# Varying a nanobody against a MerR-type domain

The target was an HTH merR-type domain-containing protein from Actinomycetes. Its site combined an exposed loop, flanked by charged residues, with a helical face that ran from nonpolar to polar.

Target sequence: MTGESPVDPERGVYGISVAADLVGMGIQNLRLYEARGLLDPDRTEGGTRRYSANDLDRLRRIGTLLDAGLNLAGIAMVLQLEGRIVELEANR

Starting nanobody: QVQLQESGGGLVQAGGSLRLSCTTSGFTVSEKGMSWFRQAPGEEREFVGAINALRGSTDYADSVKGRFTISRDNAKNTFYLQMNSLKTEDTAVYYCAKIKSVSGMYRPSGARYWGQGTQVTVSS

A model of the two together, with the target as the first chain:
Amino acid sequence: MTGESPVDPERGVYGISVAADLVGMGIQNLRLYEARGLLDPDRTEGGTRRYSANDLDRLRRIGTLLDAGLNLAGIAMVLQLEGRIVELEANR
Amino acid sequence: QVQLQESGGGLVQAGGSLRLSCTTSGFTVSEKGMSWFRQAPGEEREFVGAINALRGSTDYADSVKGRFTISRDNAKNTFYLQMNSLKTEDTAVYYCAKIKSVSGMYRPSGARYWGQGTQVTVSS
Repeated sequence: MTGESPVDPERGVYGISVAADLVGMGIQNLRLYEARGLLDPDRTEGGTRRYSANDLDRLRRIGTLLDAGLNLAGIAMVLQLEGRIVELEANR
Repeated sequence: QVQLQESGGGLVQAGGSLRLSCTTSGFTVSEKGMSWFRQAPGEEREFVGAINALRGSTDYADSVKGRFTISRDNAKNTFYLQMNSLKTEDTAVYYCAKIKSVSGMYRPSGARYWGQGTQVTVSS
């Protein structure tokens, strides 16, 4: 360690296969969640997906909501409402 | 390369209307959520409104609800912000942004890409 700043939790570092492994999901599911607008991973100039640490947390949250019995439309509604609550509380 | 370009800003009298455009490239508009933010001089960027990819539903800041409307035109790869009943408090640089996730559509830290901004000035 050379005293560099900590890794930015929004910086895309994980390829799709590693991200899928780390969150316990199929690669095709990661693509589906992106296509449905639930998250948008970073990309290299060559178009290769790069997931951040925060993206892994977003995927784990999606997994939790799936386990609770929600479909993707319900998950999108929950995630949007959670984001709205954070925004409203930051503006208090 | 993802690119966002705002246009349609200008000077308008209070009570007037403007329509802002956000022309995008490098992604498909119908698949992605987008947010509008604004920044008045000396202030941080603040949420104005968003349209999500799923079902195209919209949400707005309380200060603009009922006056501003977001829409999209997939054929033109463009998002719009229709601003009606403008107030002097609406004076700001307006930015469109591509978000990182649906939960992040409300905060500037949730944006991955920004447009360069377009100035809106509302005079009394």

All structures and binding effects here were computed, not measured. Numbering runs sequentially along each chain and follows no antibody scheme. Each round mutated the template, the best design so far, which was replaced only when a variant ranked higher.

## Round 1: K100R and Y106V

In the binder's CDR3, Lys100 touched target Glu10 and shared a backbone hydrogen bond with Asp40. Binder Tyr106 lay along target Gln80, Gly83, Arg84 and Glu87, hydrogen-bonding to Gln80. Next to the template, the variant was predicted to bind far worse. No reliable pose emerged, but valine could hardly have spanned that helical surface.

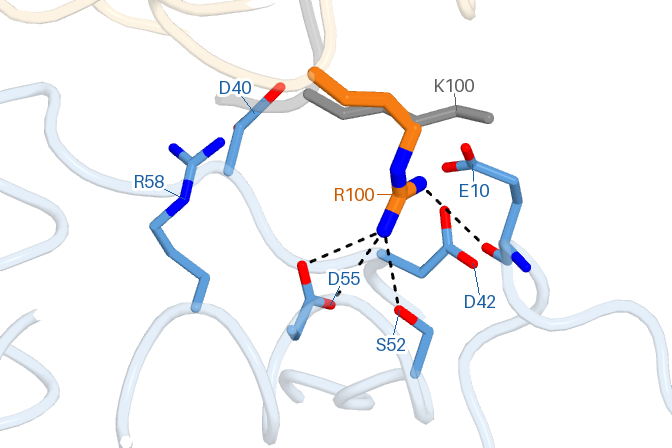
K100R near target Glu10 and Asp40, with the old side chain gray, the new one orange and target residues blue. These views use one predicted model apiece and draw its polar contacts as dashes; the text follows the consensus of the predictions, so the two can differ.

## Round 2: L54W and Y106Q

Leu54, in CDR2, rested on target Ala73 and Ala76, while binder Tyr106 lay farther along that helix. Per the model, the pair probably impaired recognition severely. The geometry was uncertain, although glutamine would have lacked the ring's broad packing face.

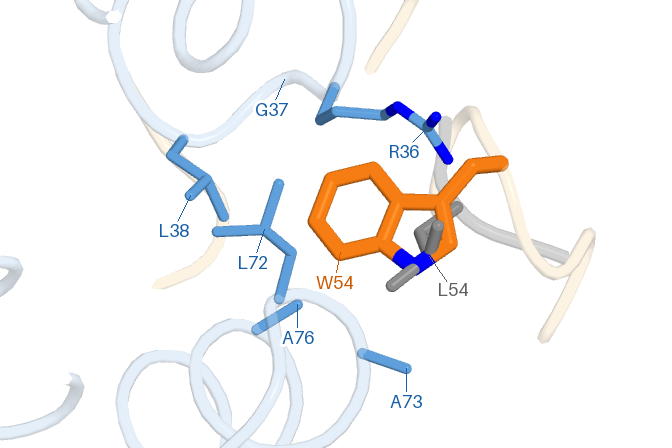
L54W beside target Ala73 and Ala76.

## Round 3: L54Y, V102S and R112K

Binder Leu54 touched the two target alanines. In CDR3, Val102 packed against target Leu38, Leu79 and Gln80, and the binder's Arg112 formed salt bridges with target Asp40 and Asp42. With these mutations made, recognition was predicted to deteriorate. The complex could not be placed confidently; serine may have suited the target leucines poorly.

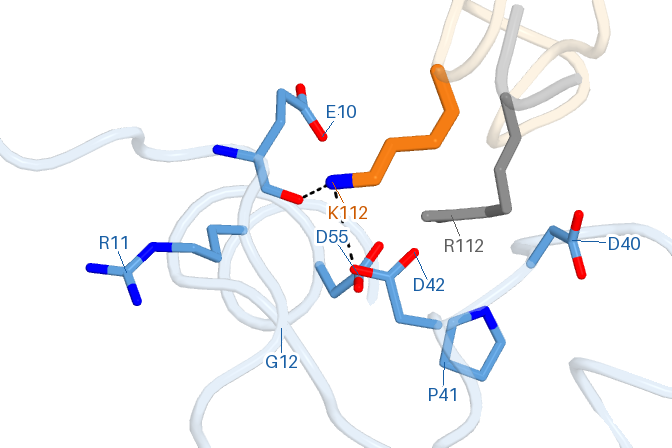
R112K near target Asp40 and Asp42.

## Round 4: K100Y and S103H

Binder Lys100 contacted target Glu10 and Asp40, and Ser103, in CDR3, touched target Leu79. One would expect this variant to bind more weakly than the template. Without a trustworthy structure, losing a positive charge near acidic residues was only a possible cause.

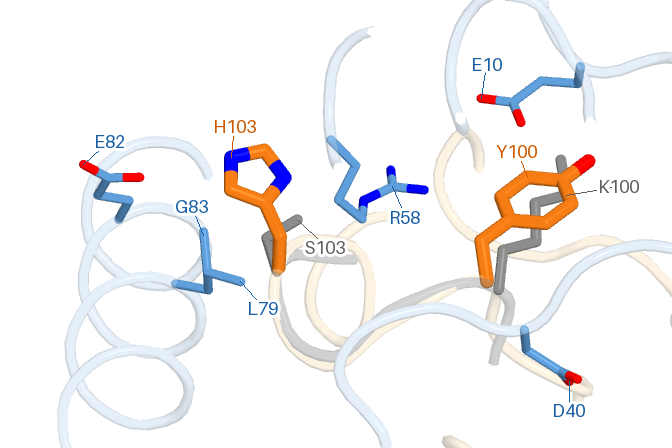
K100Y and S103H with target Glu10, Asp40 and Leu79.

## Round 5: D59Y and S103L

Asp59, in CDR2, formed a salt bridge with target Arg84, and binder Ser103 sat against target Leu79. My reading of the prediction was that the pair weakened binding greatly. Tyrosine could not have kept the charge pair, but there was no dependable pose to examine.

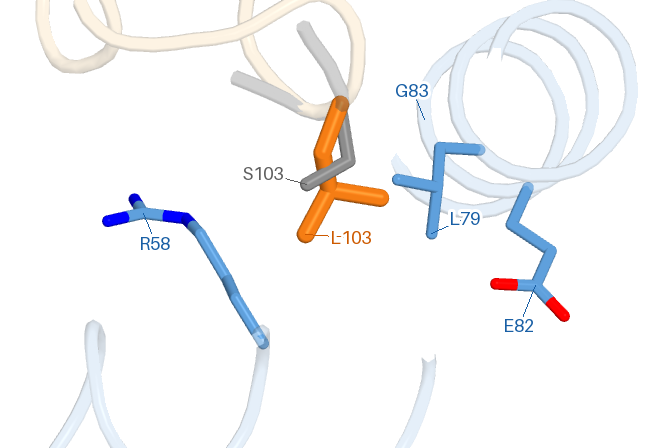
S103L beside target Leu79 and Glu82.

## Round 6: K32Y and M105L

Lys32, in CDR1, paired with target Glu34 and Asp40, while Met105, in CDR3, leaned on target Gln80. Compared with the template, the variant was computed to bind worse. Its placement was unresolved, though removing a cation from between two carboxylates plausibly contributed.

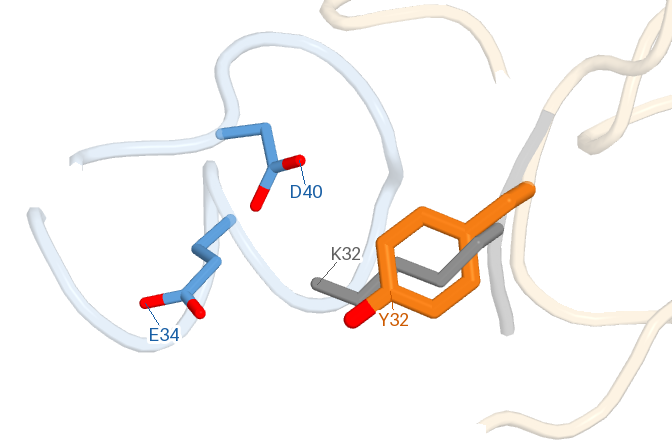
K32Y with target Glu34 and Asp40.

## Round 7: N52L, V102A and Y113F

Asn52, in CDR2, hydrogen-bonded to target Gln80. In CDR3, Val102 lay against the target leucines and Tyr113 grazed target Asp42. According to the model, the trio probably impaired recognition. New contacts could not be assigned, but leucine offered no side-chain hydrogen bond and alanine less packing surface.

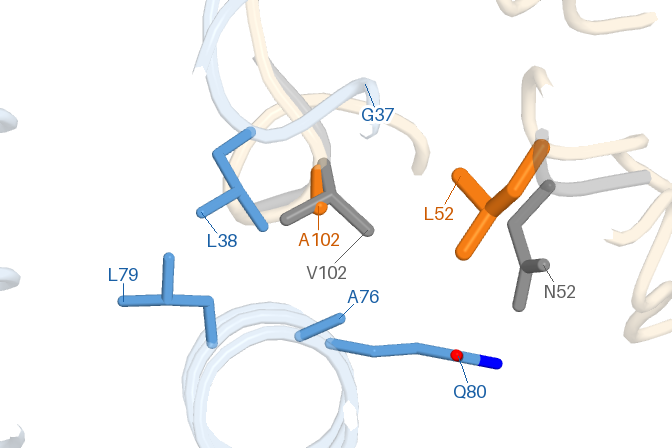
V102A and N52L near target Leu38, Leu79 and Gln80.

## Round 8: G33P and A53V

Gly33, in CDR1, had no stable contact, and Ala53, in CDR2, only brushed target Arg36 and Gly37. With both mutations made, predicted recognition improved, and this became the template.

Both new residues packed against target Gly37, whose lack of a side chain presumably let them approach; proline may also have stiffened CDR1. Binder Lys32 and Asn52 gained hydrogen bonds to the target backbone, while binder Ser101 and Val102 lost theirs to target Arg58 and Leu38.

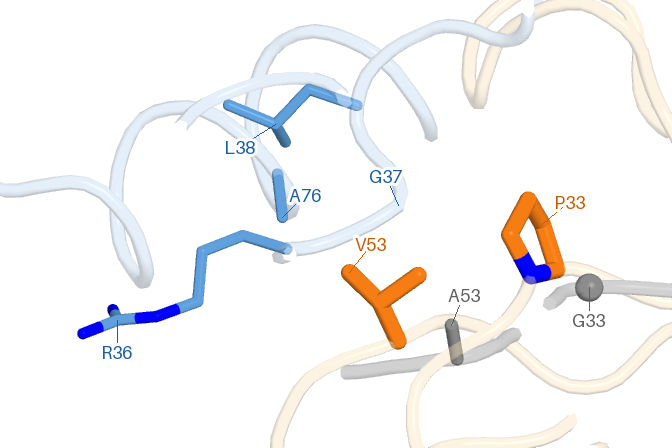
A53V and G33P around target Arg36 and Gly37.

## Round 9: S103Y, Y106R and R112A

Binder Ser103 touched target Leu79, binder Tyr106 covered the helix beyond it, and binder Arg112 held target Asp40. The variant was expected to bind far more weakly than the template. No convincing pose was found. Losing both the helix-covering ring and a salt bridge could have masked any effect at position 103.

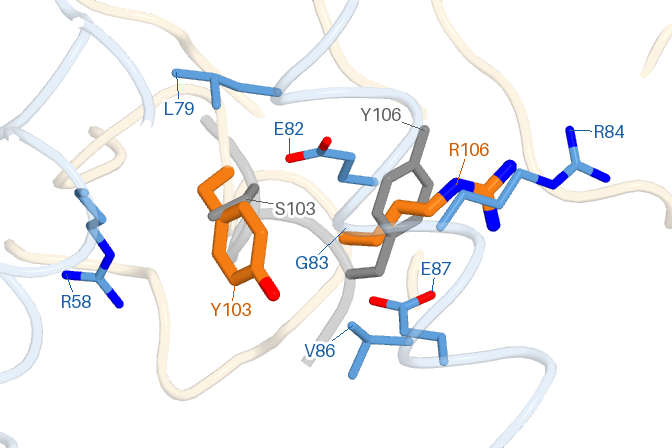
Y106R and S103Y along target Leu79, Gly83, Arg84 and Glu87.

## Round 10: S103L and R112K

Binder Ser103 met target Leu79, while binder Arg112 paired with target Asp40 and packed against it and Asp42. I took the prediction to mean weaker binding. Leucine added target Glu82, and lysine bridged both aspartates, so the local contacts did not explain the decline. Elsewhere, binder Val102 came off target Leu38.

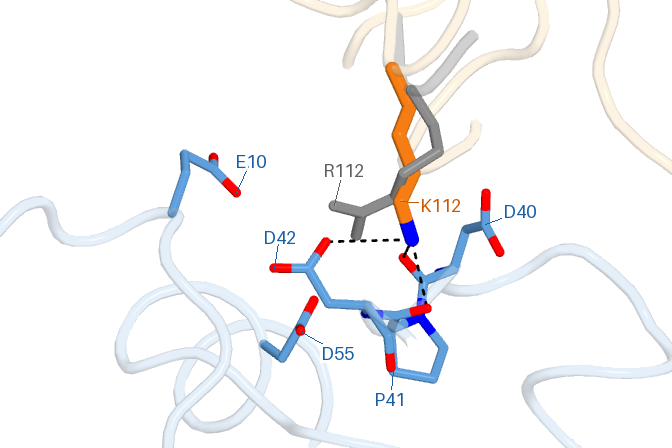
R112K beside target Asp40, Pro41 and Asp42.

## Round 11: R112Q and Y113N

Binder Arg112 engaged both the backbone and carboxylate of target Asp40, which binder Tyr113 skimmed. Next to the template, the modelled variant bound worse. Glutamine kept the backbone hydrogen bond but not the salt bridge, and asparagine made no lasting contact. The lost charge may have mattered, even though binder Lys32 regained its salt bridges.

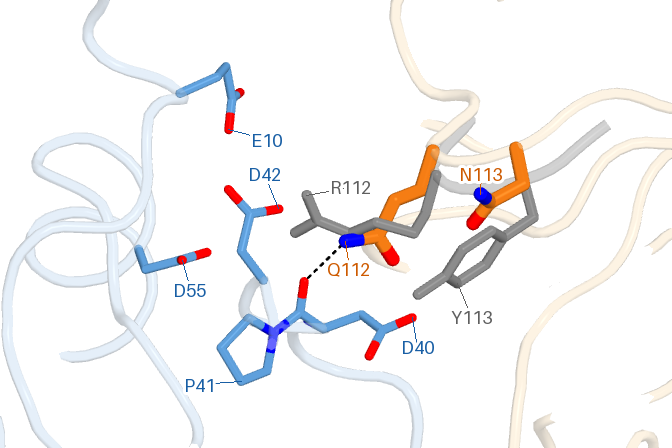
R112Q and Y113N near target Asp40 and Asp42.

## Round 12: L54R and R55G

Binder Leu54 rested on target Ala73, and its CDR2 neighbor Arg55 had no steady partner. Per the model, the pair probably enhanced recognition, and both were carried forward. The new residues made only glancing contacts around target Ala73 and Ala76, leaving the gain unexplained. Glycine may have let CDR2 settle more comfortably.

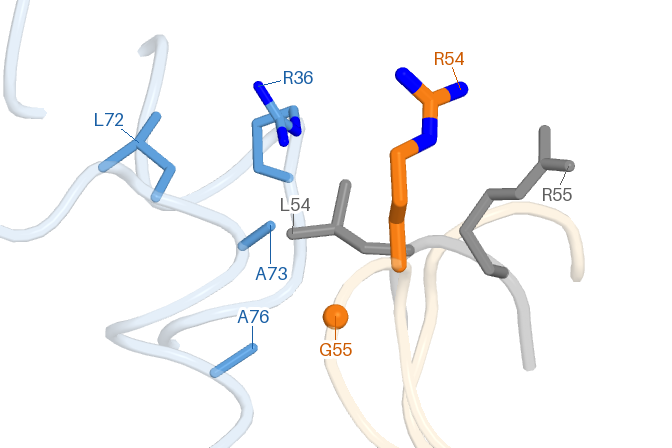
L54R and R55G near target Arg36, Ala73 and Ala76.

## Round 13: P33Y and Y106T

Binder Pro33 sat on target Gly37, and binder Tyr106 stretched from target Gln80 to Glu87. Once both were replaced, recognition was predicted to deteriorate sharply. The pose was unreliable, but threonine was probably too short to substitute for the ring.

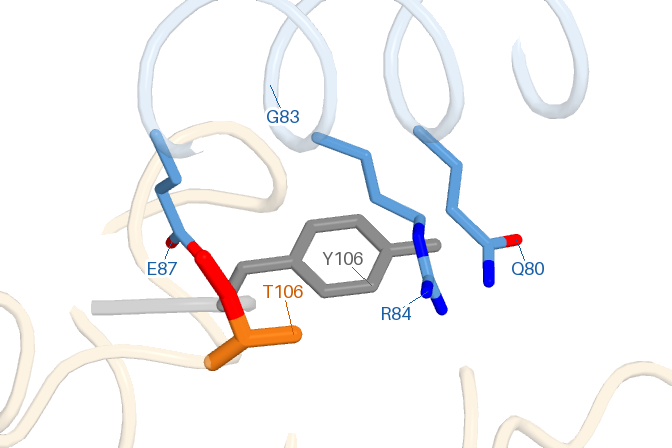
Y106T facing target Gln80, Gly83, Arg84 and Glu87.

## Round 14: R54L, S103Y and G104D

Binder Arg54 grazed target Arg36, Ala73 and Ala76. In CDR3, Gly104 had no steady contact and Ser103 touched target Leu79. One would expect this variant to bind far more tightly, and it became the template.

The restored leucine nestled among target Arg36, Leu38, Leu72, Ala73 and Ala76. The tyrosine spread across target Arg58, Leu79, Glu82 and Gly83, and the aspartate formed a salt bridge with Arg58. Nonpolar burial and charge pairing plausibly both helped, though the contributions could not be separated.

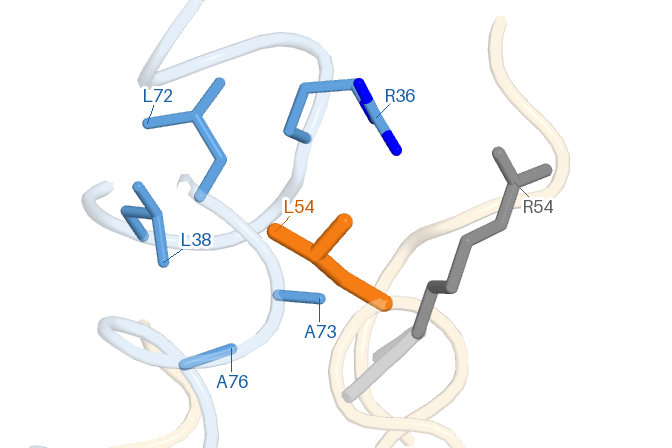
R54L among target Arg36, Leu38, Leu72, Ala73 and Ala76.

## Round 15: L54Q, V102Y and D104W

Binder Leu54 filled that largely nonpolar patch, binder Val102 packed against target Ala76 and Leu79, and binder Asp104 paired with target Arg58. As I read the prediction, binding weakened greatly. Glutamine scarcely reached target Ala73, tyrosine traded target Leu79 for packing on Gly37 and Gln80, and tryptophan found no stable partner. Lost burial and the missing salt bridge were likely causes.

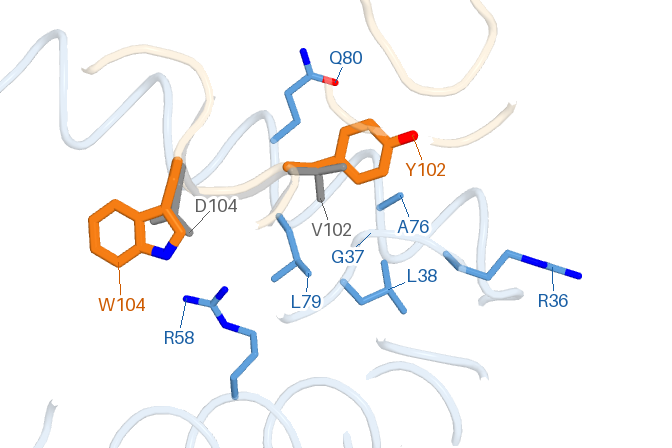
V102Y and D104W with target Gly37, Arg58 and Leu79.

## Round 16: V102T and Y103N

Besides its packing, binder Val102 shared a backbone hydrogen bond with target Gly37, while binder Tyr103 covered target Arg58 and the neighboring helix. Against the template, predicted binding was far worse. Threonine made only faint contacts. Asparagine hydrogen-bonded to target Arg58 and kept Leu79, but lost Glu82 and Gly83. Added polarity apparently could not replace close packing.

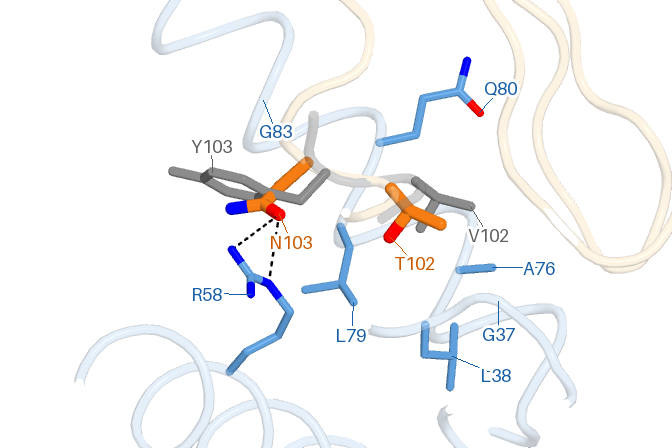
V102T and Y103N near target Gly37, Arg58 and Leu79.

## Round 17: P33A and Y106G

Binder Pro33 pressed on target Gly37, and binder Tyr106 contacted target Gln80, Arg84 and Glu87. In the model, the pair probably impaired recognition badly. Alanine merely brushed target Gly37, and glycine hardly reached target Glu87, suggesting that both were too small to maintain the packing.

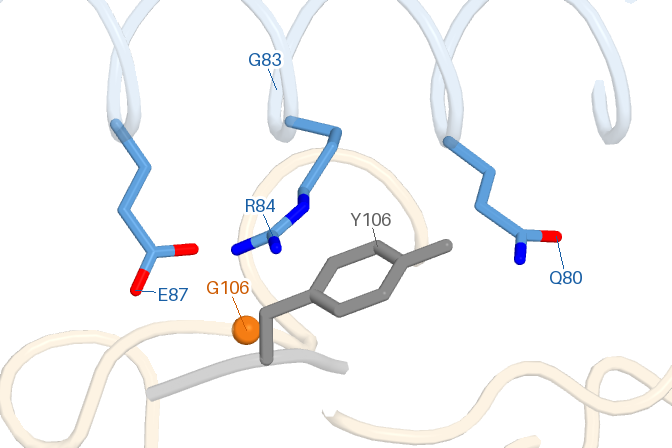
Y106G opposite target Gln80, Arg84 and Glu87.

## The best design: G33P, A53V, R55G, S103Y and G104D

The round 14 variant ranked highest, with a confidently modelled interface and far better predicted binding than the start.

Final sequence: QVQLQESGGGLVQAGGSLRLSCTTSGFTVSEKPMSWFRQAPGEEREFVGAINVLGGSTDYADSVKGRFTISRDNAKNTFYLQMNSLKTEDTAVYYCAKIKSVYDMYRPSGARYWGQGTQVTVSS

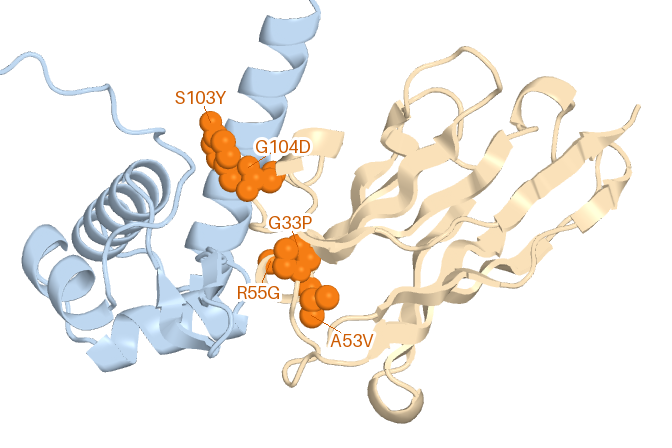
The final complex, with the target pale blue, the binder pale orange and side chains that differ from the start as orange spheres.

## What this target wanted

Mutations always came in groups, so preferences at single positions remained inferences. The predictions favored aliphatic side chains on the nonpolar patch: binder Leu54 between the target's loop and helix, and binder Val102 against target Ala76 and Leu79. They also favored binder Pro33 against target Gly37. Binder Val53 and Gly55 arrived in improved variants but made no firm contacts in the final complex.

Along the helix, the predictions favored aromatic rings at binder positions 103 and 106, with binder Asn52, Ser57 and Tyr106 hydrogen-bonding to target Gln80. Complementary charges surrounded this core: binder Glu31 met target Arg36, binder Asp104 met target Arg58, and binder Arg112 met target Asp40 and Asp42.

The clearest thing to avoid was replacing binder Tyr106, since every variant lacking it was predicted to bind far worse. Variants also ranked lower whenever binder Val102 became smaller, polar or aromatic, or binder Arg112 was exchanged, even for lysine.